# A nanobody against a CheY-like receiver domain

The surface this nanobody covers is mostly helical, with a few loop residues, and it mixes hydrophobic side chains with charged ones. It belongs to the target, a CheY-like response regulator receiver domain protein from Anaeromyxobacter. Nothing here is measured: structures and binding effects alike are computational predictions.

Target sequence: MDAPAPHRILVVDDNEILRTLLAQALESGGYVALAADSAESALDVARFDPPDLCVVDEVMPGMRGSDLIRVFRASPDPRLRTMPIIGLSGVAGADRALLEAGADVAIRKPFAEGPLLELVGRWLARVPGPTLVHG

Starting nanobody: QWQLVESGGGLVQAGGSLRLSCTASGFTVSSFLMAWYRQTAGNEREWVAFIISDGGTIYAKSVKGRFTISRDNAKNTVYLQMNSLKPEDTAVYYCATIAKEPGTSEYVMYWGQGTPVTVSS

Folding the sequences together gives this model.
Amino acid sequence: MDAPAPHRILVVDDNEILRTLLAQALESGGYVALAADSAESALDVARFDPPDLCVVDEVMPGMRGSDLIRVFRASPDPRLRTMPIIGLSGVAGADRALLEAGADVAIRKPFAEGPLLELVGRWLARVPGPTLVHG
Amino acid sequence: QWQLVESGGGLVQAGGSLRLSCTASGFTVSSFLMAWYRQTAGNEREWVAFIISDGGTIYAKSVKGRFTISRDNAKNTVYLQMNSLKPEDTAVYYCATIAKEPGTSEYVMYWGQGTPVTVSS
């Protein structure tokens, strides 16, 4: 039985508990989770092991998630420039900042594992190509 | 028009130091995310350091502790102080900033011309 290689999802959050829960949820859904506790770590991970999708929290010390998204969207690496990005928002206005920086979607904390996995699956399906069913 | 002009590159022995400068015109460096990238032969440009508008800094793992990004707002200039240089730091170093391209919603990188750095053993 041949299975396609699992998609690699980068999770960026300075909160260790949430980062661990997100990684576990993604792995239970059949993905490979790449974890980063800061924008510095995220950029290093992305350079070495480019992900298929990124989940990024807005509020982090140093570079905020919206700053990191802007760096990805302006990246000279087209894999990072075009990858789907899901923003995580815990405070008012953060979802707008994430979307304005170029996130494809922003979701509010707290959120359930199931809806997160559904969202990840939908956005990954857009990455493989323009093959929407046309009817 | 926006311009970024790098200077300070050259040949240096391993273990040595070099300071790169990037002078901006057409915009204020403190209002934008400013960056240093570098490019080795046959590879894509890779990030080295960022300084964001509020002064926060981040560094690539390979340079953290050896390189320091800073800015002088009065001179509209961003610096990269490179200490304890290694042969693997040999690259063309580019100053950059990120902004929306006029008339679009897309972020793009605005690049300087680059300044070559060679670190010999």
């Amino acid at each position: 039985m041949d299975a396609p290689a699992p998609h690699r999802i980068l999770v960026v959050d300075d909160n260790e508990i949430l980062r661990t829960l997100l990684a576990q949820a993604l792995e239970s859904g059949g993905y490979v989770a790449l974890a980063a506790d800061s924008a510095e770590s995220a950029l290093d991970v992305a350079r070495f092991d480019p992900p298929d999708l990124c989940v990024v929290d807005e509020v982090m010390p140093g570079m905020r998630g919206s700053d990191l998204i802007r760096v990805f969207r302006a990246s000279p690496d087209p894999r990072l420039r075009t990858m789907p990005i899901i923003g995580l928002s815990g405070v008012a206005g953060a979802d707008r900042a994430l979307l304005e920086a170029g996130a494809d979607v922003a979701i509010r904390k707290p959120f359930a594992e199931g809806p997160l996995l559904e969202l990840v699956g939908r956005w990954l399906a857009r990455v493989p190509g323009p093959t929407l069913v046309h009817g | 028009q926006w311009q970024l002009v790098e200077s300070g590159g050259g040949l240096v022995q391993a273990g040595g130091s070099l300071r790169l400068s990037c002078t901006a015109s057409g915009f204020t460096v403190s209002s934008f995310l400013m960056a240093w990238y570098r490019q080795t032969a046959g590879n894509e440009r890779e990030w080295v350091a960022f300084i964001i508008s509020d002064g926060g800094t981040i560094y690539a793992k390979s340079v953290k502790g050896r390189f320091t990004i800073s800015r002088d707002n009065a001179k509209n200039t961003v610096y990269l102080q490179m200490n304890s240089l290694k042969p693997e730091d040999t690259a063309v170093y580019y100053c950059a900033t990120i902004a929306k391209e006029p008339g679009t919603s897309e972020y793009v990188m605005y690049w300087g011309q680059g300044t070559p750095v060679t670190v010999s053993s």

Residues are numbered sequentially along each chain, not by an antibody scheme. In the starting model, the binder's CDR2 residues F50, I52 and I58 gather around target M63, while I98, Y107 and M109 of CDR3 cover target R70, V71, A74 and A101. The framework joins in, with binder E46 and K64 forming salt bridges to target R47 and E40, respectively. Each step makes one edit to the current lead, the best binder design so far.

## CDR3 along the target helix

Is binding impaired by Y107W, in CDR3? Not at all; it is predicted to be greatly enhanced. The tyrosine lies against target R70 and A101. Tryptophan keeps those contacts, reaches target R73, and hydrogen bonds to the backbone of target E100 and A101. Its broader ring probably suits the long arginine side chains, while its ring NH offers a donor to backbone carbonyls. Y107W is carried forward.

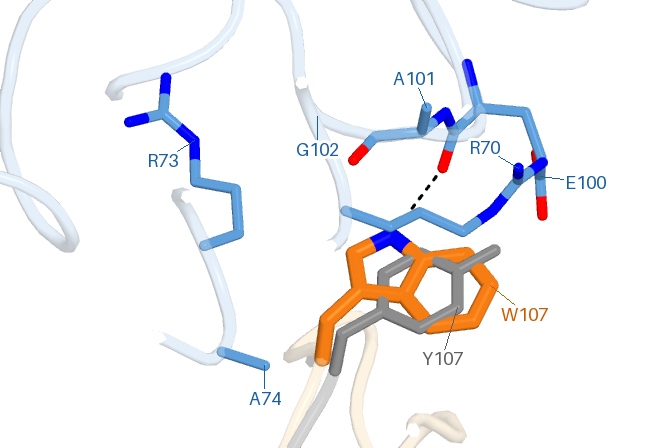
Y107W is shown near target R70, R73, E100 and A101, with the old side chain in gray, the new one in orange and target residues in blue. Dashes in these pictures mark polar contacts in a single prediction; the text goes by what most predictions agree on, which may be fewer bonds.

Rank M109V, also in CDR3, against the current lead: which binds more strongly? The lead does, by a wide predicted margin. Methionine and valine both rest on target A74, but with valine the binder's W107 loses its hydrogen bond to the backbone of target E100. Binder E44 also no longer sits close to the like charge of target D77, a relief that evidently does not compensate. The short, branched valine may fill this space less well, and M109 stays.

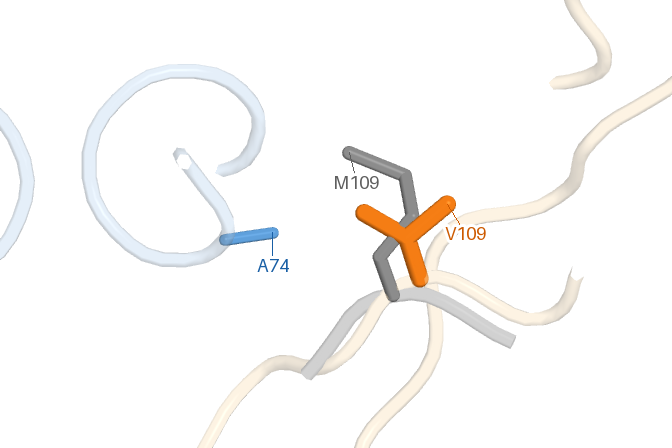
M109V is shown beside target A74.

## CDR2 and CDR1 around target M63

Would I58M, in CDR2, be a step backward? Yes, predicted binding worsens sharply. Either side chain meets target A39, E40 and M63, although binder I52 loses contact with target D67 in the variant. These contacts hardly explain so large a drop. One possibility is that the stiffer isoleucine holds a shape that flexible methionine does not. The lead keeps I58.

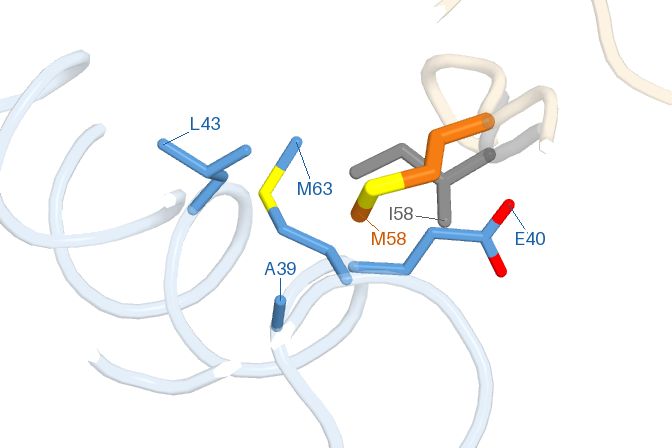
I58M is shown among target A39, E40, L43 and M63.

Would L33W, in CDR1, hurt how this binder sticks to the target? Yes, it is predicted to hurt badly. Leucine only grazes target M63, D67 and V71. The tryptophan variant cannot be placed reliably on the target, so its contacts are unknown. A light contact need not mean spare room, and the large ring may simply crowd the site. The edit is dropped.

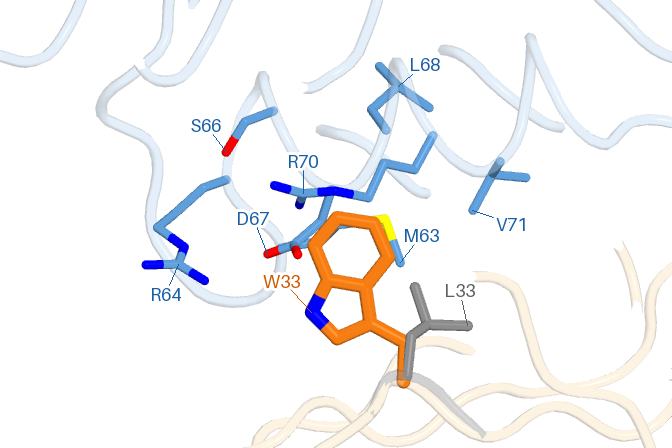
L33W is laid onto the earlier design's pose, near target M63, D67, R70 and V71.

## CDR3 over target A74

Is binding impaired by M109I? No, it is predicted to be preserved. Isoleucine takes over methionine's contact with target A74. As with valine, binder W107 loses its hydrogen bond to target E100, and binder E44 is no longer near target D77. Here, though, binder I58 gains contact with target G62, and W107 with target A74. These gains may offset the loss, or that hydrogen bond may not be valine's main problem. With no clear advantage to the edit, the lead retains methionine.

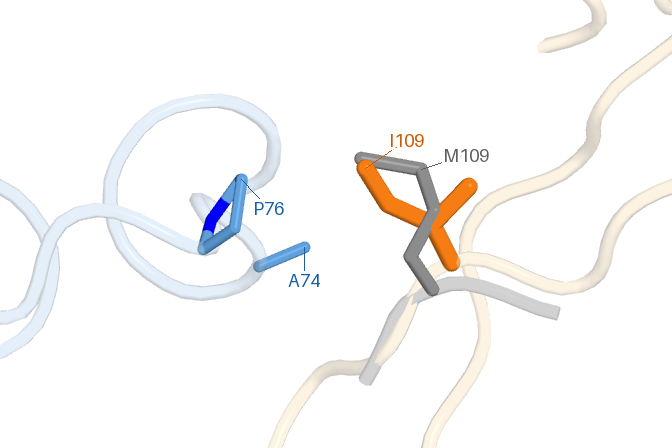
M109I is shown with target A74 and P76.

## CDR2 from target G62 to E40

Rank G56Y, in CDR2, against the current lead: which binds more strongly? The variant appears stronger in the prediction. Glycine scarcely reaches target G62, whereas tyrosine settles against it. A loop glycine leaves its backbone exposed, which plausibly makes a good seat for a flat ring. The gain comes even though binder I52 parts from target D67 and binder I58 from target A39. G56Y joins Y107W in the lead.

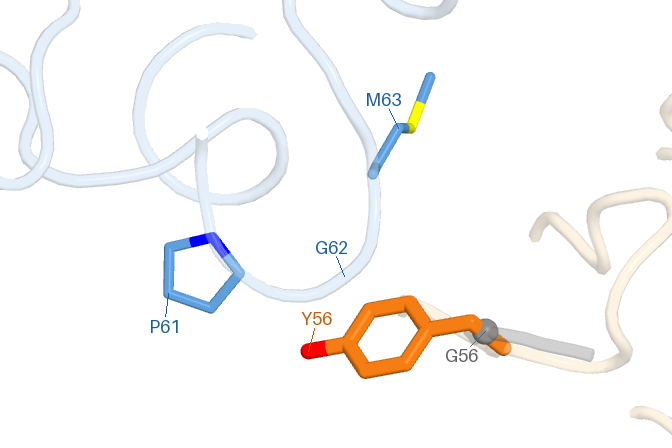
G56Y is shown next to target P61, G62 and M63.

Would Y59H, further along CDR2, be a step backward? No, the prediction is more like standing still. Tyrosine and histidine both hydrogen bond to target E40 through their own backbone. A main-chain contact can survive a change of side chain, which probably explains the tolerance. The lead keeps Y59.

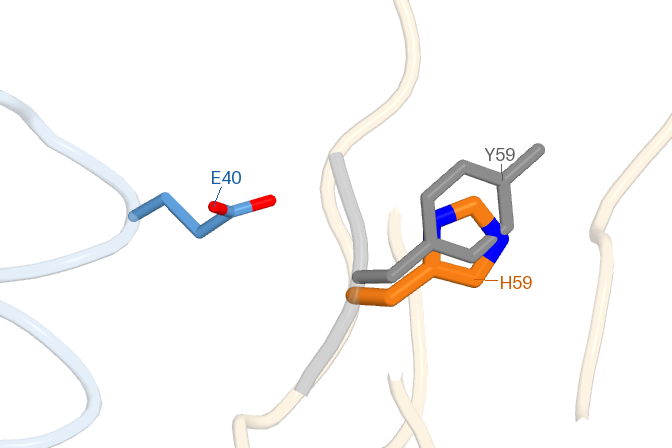
Y59H is shown beside target E40.

Would I58V hurt how the binder sticks? Yes, it is expected to weaken the hold. Valine still touches target E40 and M63, as isoleucine does, and keeps the branched shape, but it is one carbon smaller and probably fills the space less snugly. Taken with I58M, this suggests that both size and shape matter here. Isoleucine stays.

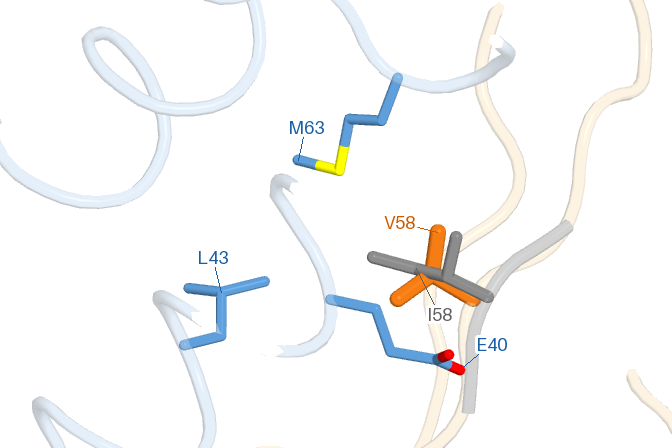
I58V is shown with target E40, L43 and M63.

## The hydrophobic surface at target V71 and A74

Is binding impaired by M109E, in CDR3? Yes, severely, according to the prediction. Methionine covers target A74, while the glutamate variant yields no trustworthy model of the complex. A likely reason is that a charged group pays heavily for leaving water, and an alanine methyl offers nothing in return. The edit is not kept.

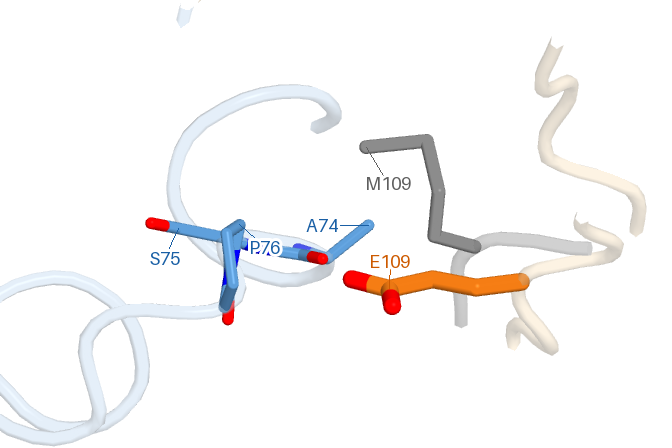
M109E is laid onto the earlier design's pose, beside target A74, S75 and P76.

Rank F50W, in CDR2, against the current lead: which holds the target more strongly? The lead is predicted to bind far more strongly. Phenylalanine sits against target L43 and V71, a good chemical match for a nonpolar ring. With tryptophan the binding arrangement is uncertain, so new contacts cannot be read. The larger ring may not fit between the partners, and F50 remains.

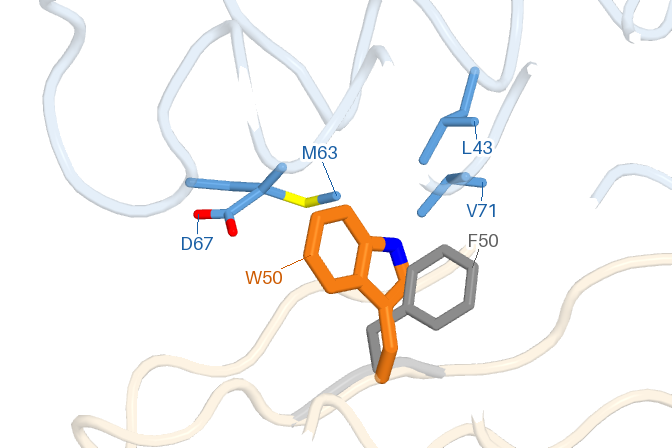
F50W is laid onto the earlier design's pose, among target L43, M63, D67 and V71.

## CDR3 between target A74 and E100

Would V108F set this binder back? Yes, computed binding worsens greatly. Valine makes only glancing contact with target A74, and phenylalanine does no more. The contacts do not explain the loss, though extra bulk between binder W107 and M109 could disturb the shape of CDR3. The lead keeps V108.

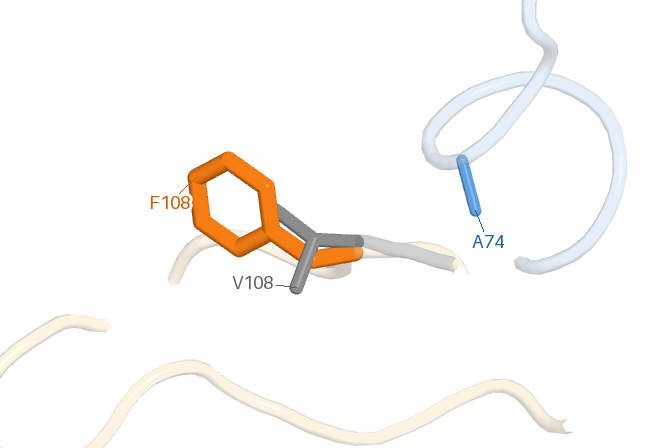
V108F is shown near target A74.

Would K100S hurt the binder's grip? Yes, it is predicted to hurt a great deal. The binder's K100 only brushes the target's E100, yet the serine variant has no dependable placement on the target. Opposite charges attract without close contact, so serine may forfeit a useful pull; lysine might also support the loop itself. K100 stays.

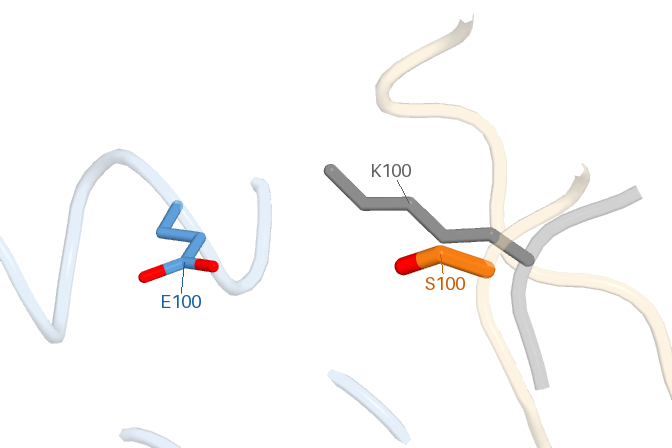
Binder edit K100S is laid onto the earlier design's pose, near target E100.

Is binding impaired by M109I when the current lead carries Y56? Yes, it is predicted to be heavily impaired. Isoleucine keeps the contact with target A74 and adds target P76, but the backbone of binder Y59 loses its hydrogen bond to target E40. The same edit is about neutral with glycine at binder position 56. Perhaps the loops jointly set how the nanobody sits, so that a change in CDR2 limits what CDR3 can accept. Methionine is retained.

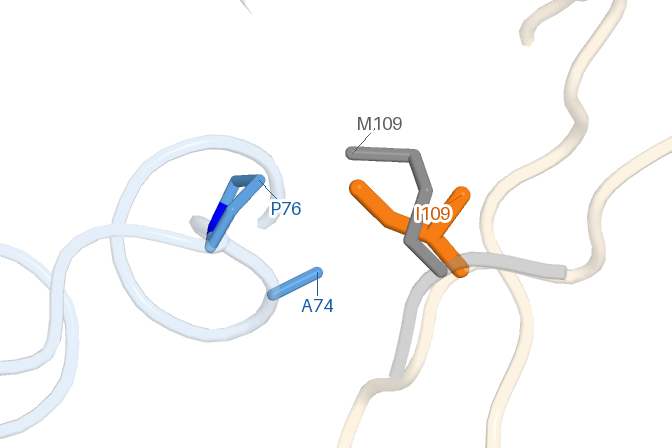
M109I is shown beside target A74 and P76.

Rank W107S against the current lead: which binds more strongly? The prediction favors the lead. Tryptophan lies against target R70, R73 and A101 and hydrogen bonds to the backbone of target E100 and A101. Serine loses those bonds and merely skims target R70, R73, A74 and A101. It can donate a hydrogen bond too, but seems too short to deliver one here. W107 stays.

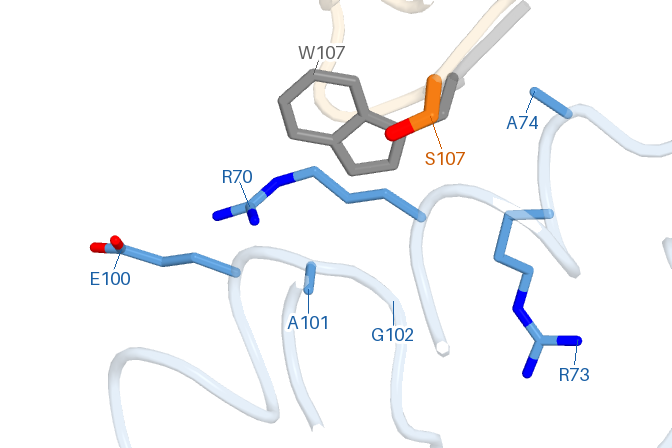
W107S is shown among target R70, R73, A74, E100 and A101.

## CDR2 and CDR1 near target G62 and D67

Would Y56K be a step backward? Yes, modelled binding worsens. Lysine still lies against target G62, so the contact partner alone does not account for the difference. A flexible, charged chain probably covers that backbone less well than a flat ring, which also fits tyrosine's advantage over glycine. The lead keeps Y56.

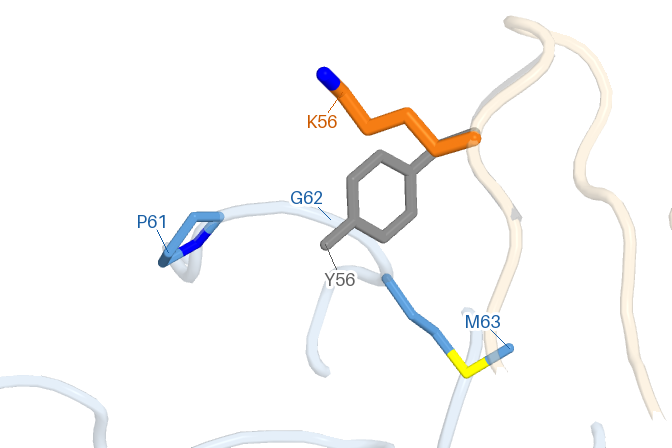
Y56K is shown next to target P61, G62 and M63.

Would L33I, in CDR1, hurt how the binder sticks? No, it is actually predicted to help. In the current lead, leucine only grazes target M63 and V71, whereas isoleucine makes firm contact with target D67. Binder W107 loses its contact with target R73, and binder E46 no longer nestles against target R47, although their salt bridge remains. Leucine and isoleucine are the same size, so the gain probably comes from branching nearer the backbone, without the bulk that tryptophan brings. L33I is carried forward.

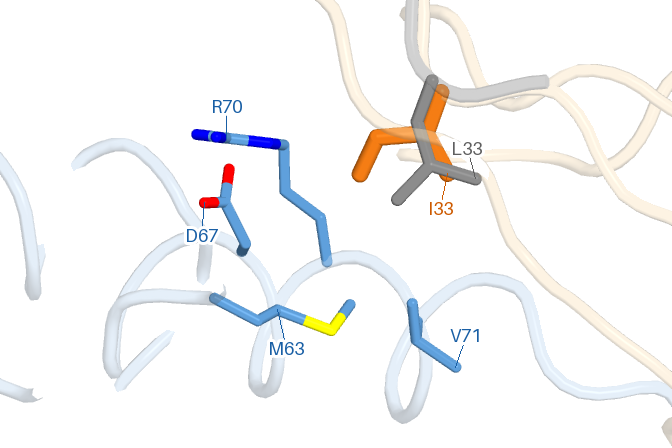
L33I is shown with target M63, D67, R70 and V71.

## The whole interface

The best design of the series combines L33I, G56Y and Y107W. It ranks far above the start in predicted binding, and its interface is modelled with confidence.

Final nanobody: QWQLVESGGGLVQAGGSLRLSCTASGFTVSSFIMAWYRQTAGNEREWVAFIISDGYTIYAKSVKGRFTISRDNAKNTVYLQMNSLKPEDTAVYYCATIAKEPGTSEWVMYWGQGTPVTVSS

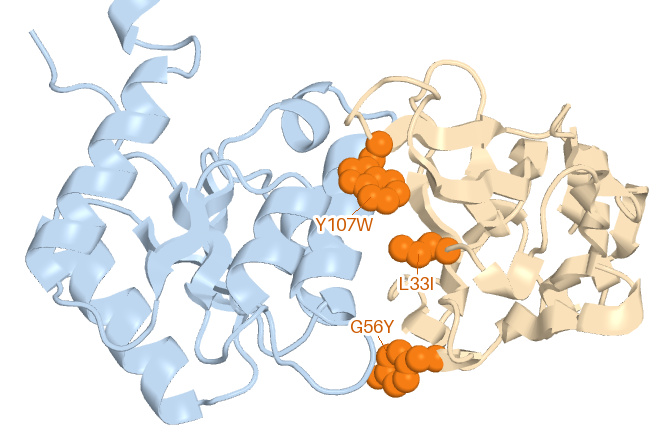
The whole final complex is shown with the target in pale blue, the binder in pale orange and the side chains that differ from the start as orange spheres.

What does this target want from a binder? In CDR3, the predictions favor tryptophan at 107, the source of the largest gain, lying against target R70 and A101 and bonding to the backbone of target E100 and A101. They also favor a long, flexible methionine at 109 over target A74, a compact valine at 108, and lysine at 100, which forms a salt bridge with target E100 in the final model.

In the other binder loops, they favor a flat tyrosine at 56 against target G62, phenylalanine at 50 against target L43 and V71, and branched isoleucines at 58, against target E40 and M63, and at 33, against target D67. Binder position 59 bonds through its backbone and accepts histidine as well as tyrosine. The binder's Y37, W47, I52, I98 and W111 supply further close contacts, K61 a backbone hydrogen bond, and E46 and K64 salt bridges, though no step tests them.

The predictions disfavor larger aromatic side chains at binder positions 33, 50 and 108, glutamate or valine at 109, lysine at 56, and trimming 100 or 107 to serine. Even mild hydrophobic swaps call for care: methionine and valine both lower predicted binding at 58, and isoleucine at 109 looks harmless in one design but very costly in another.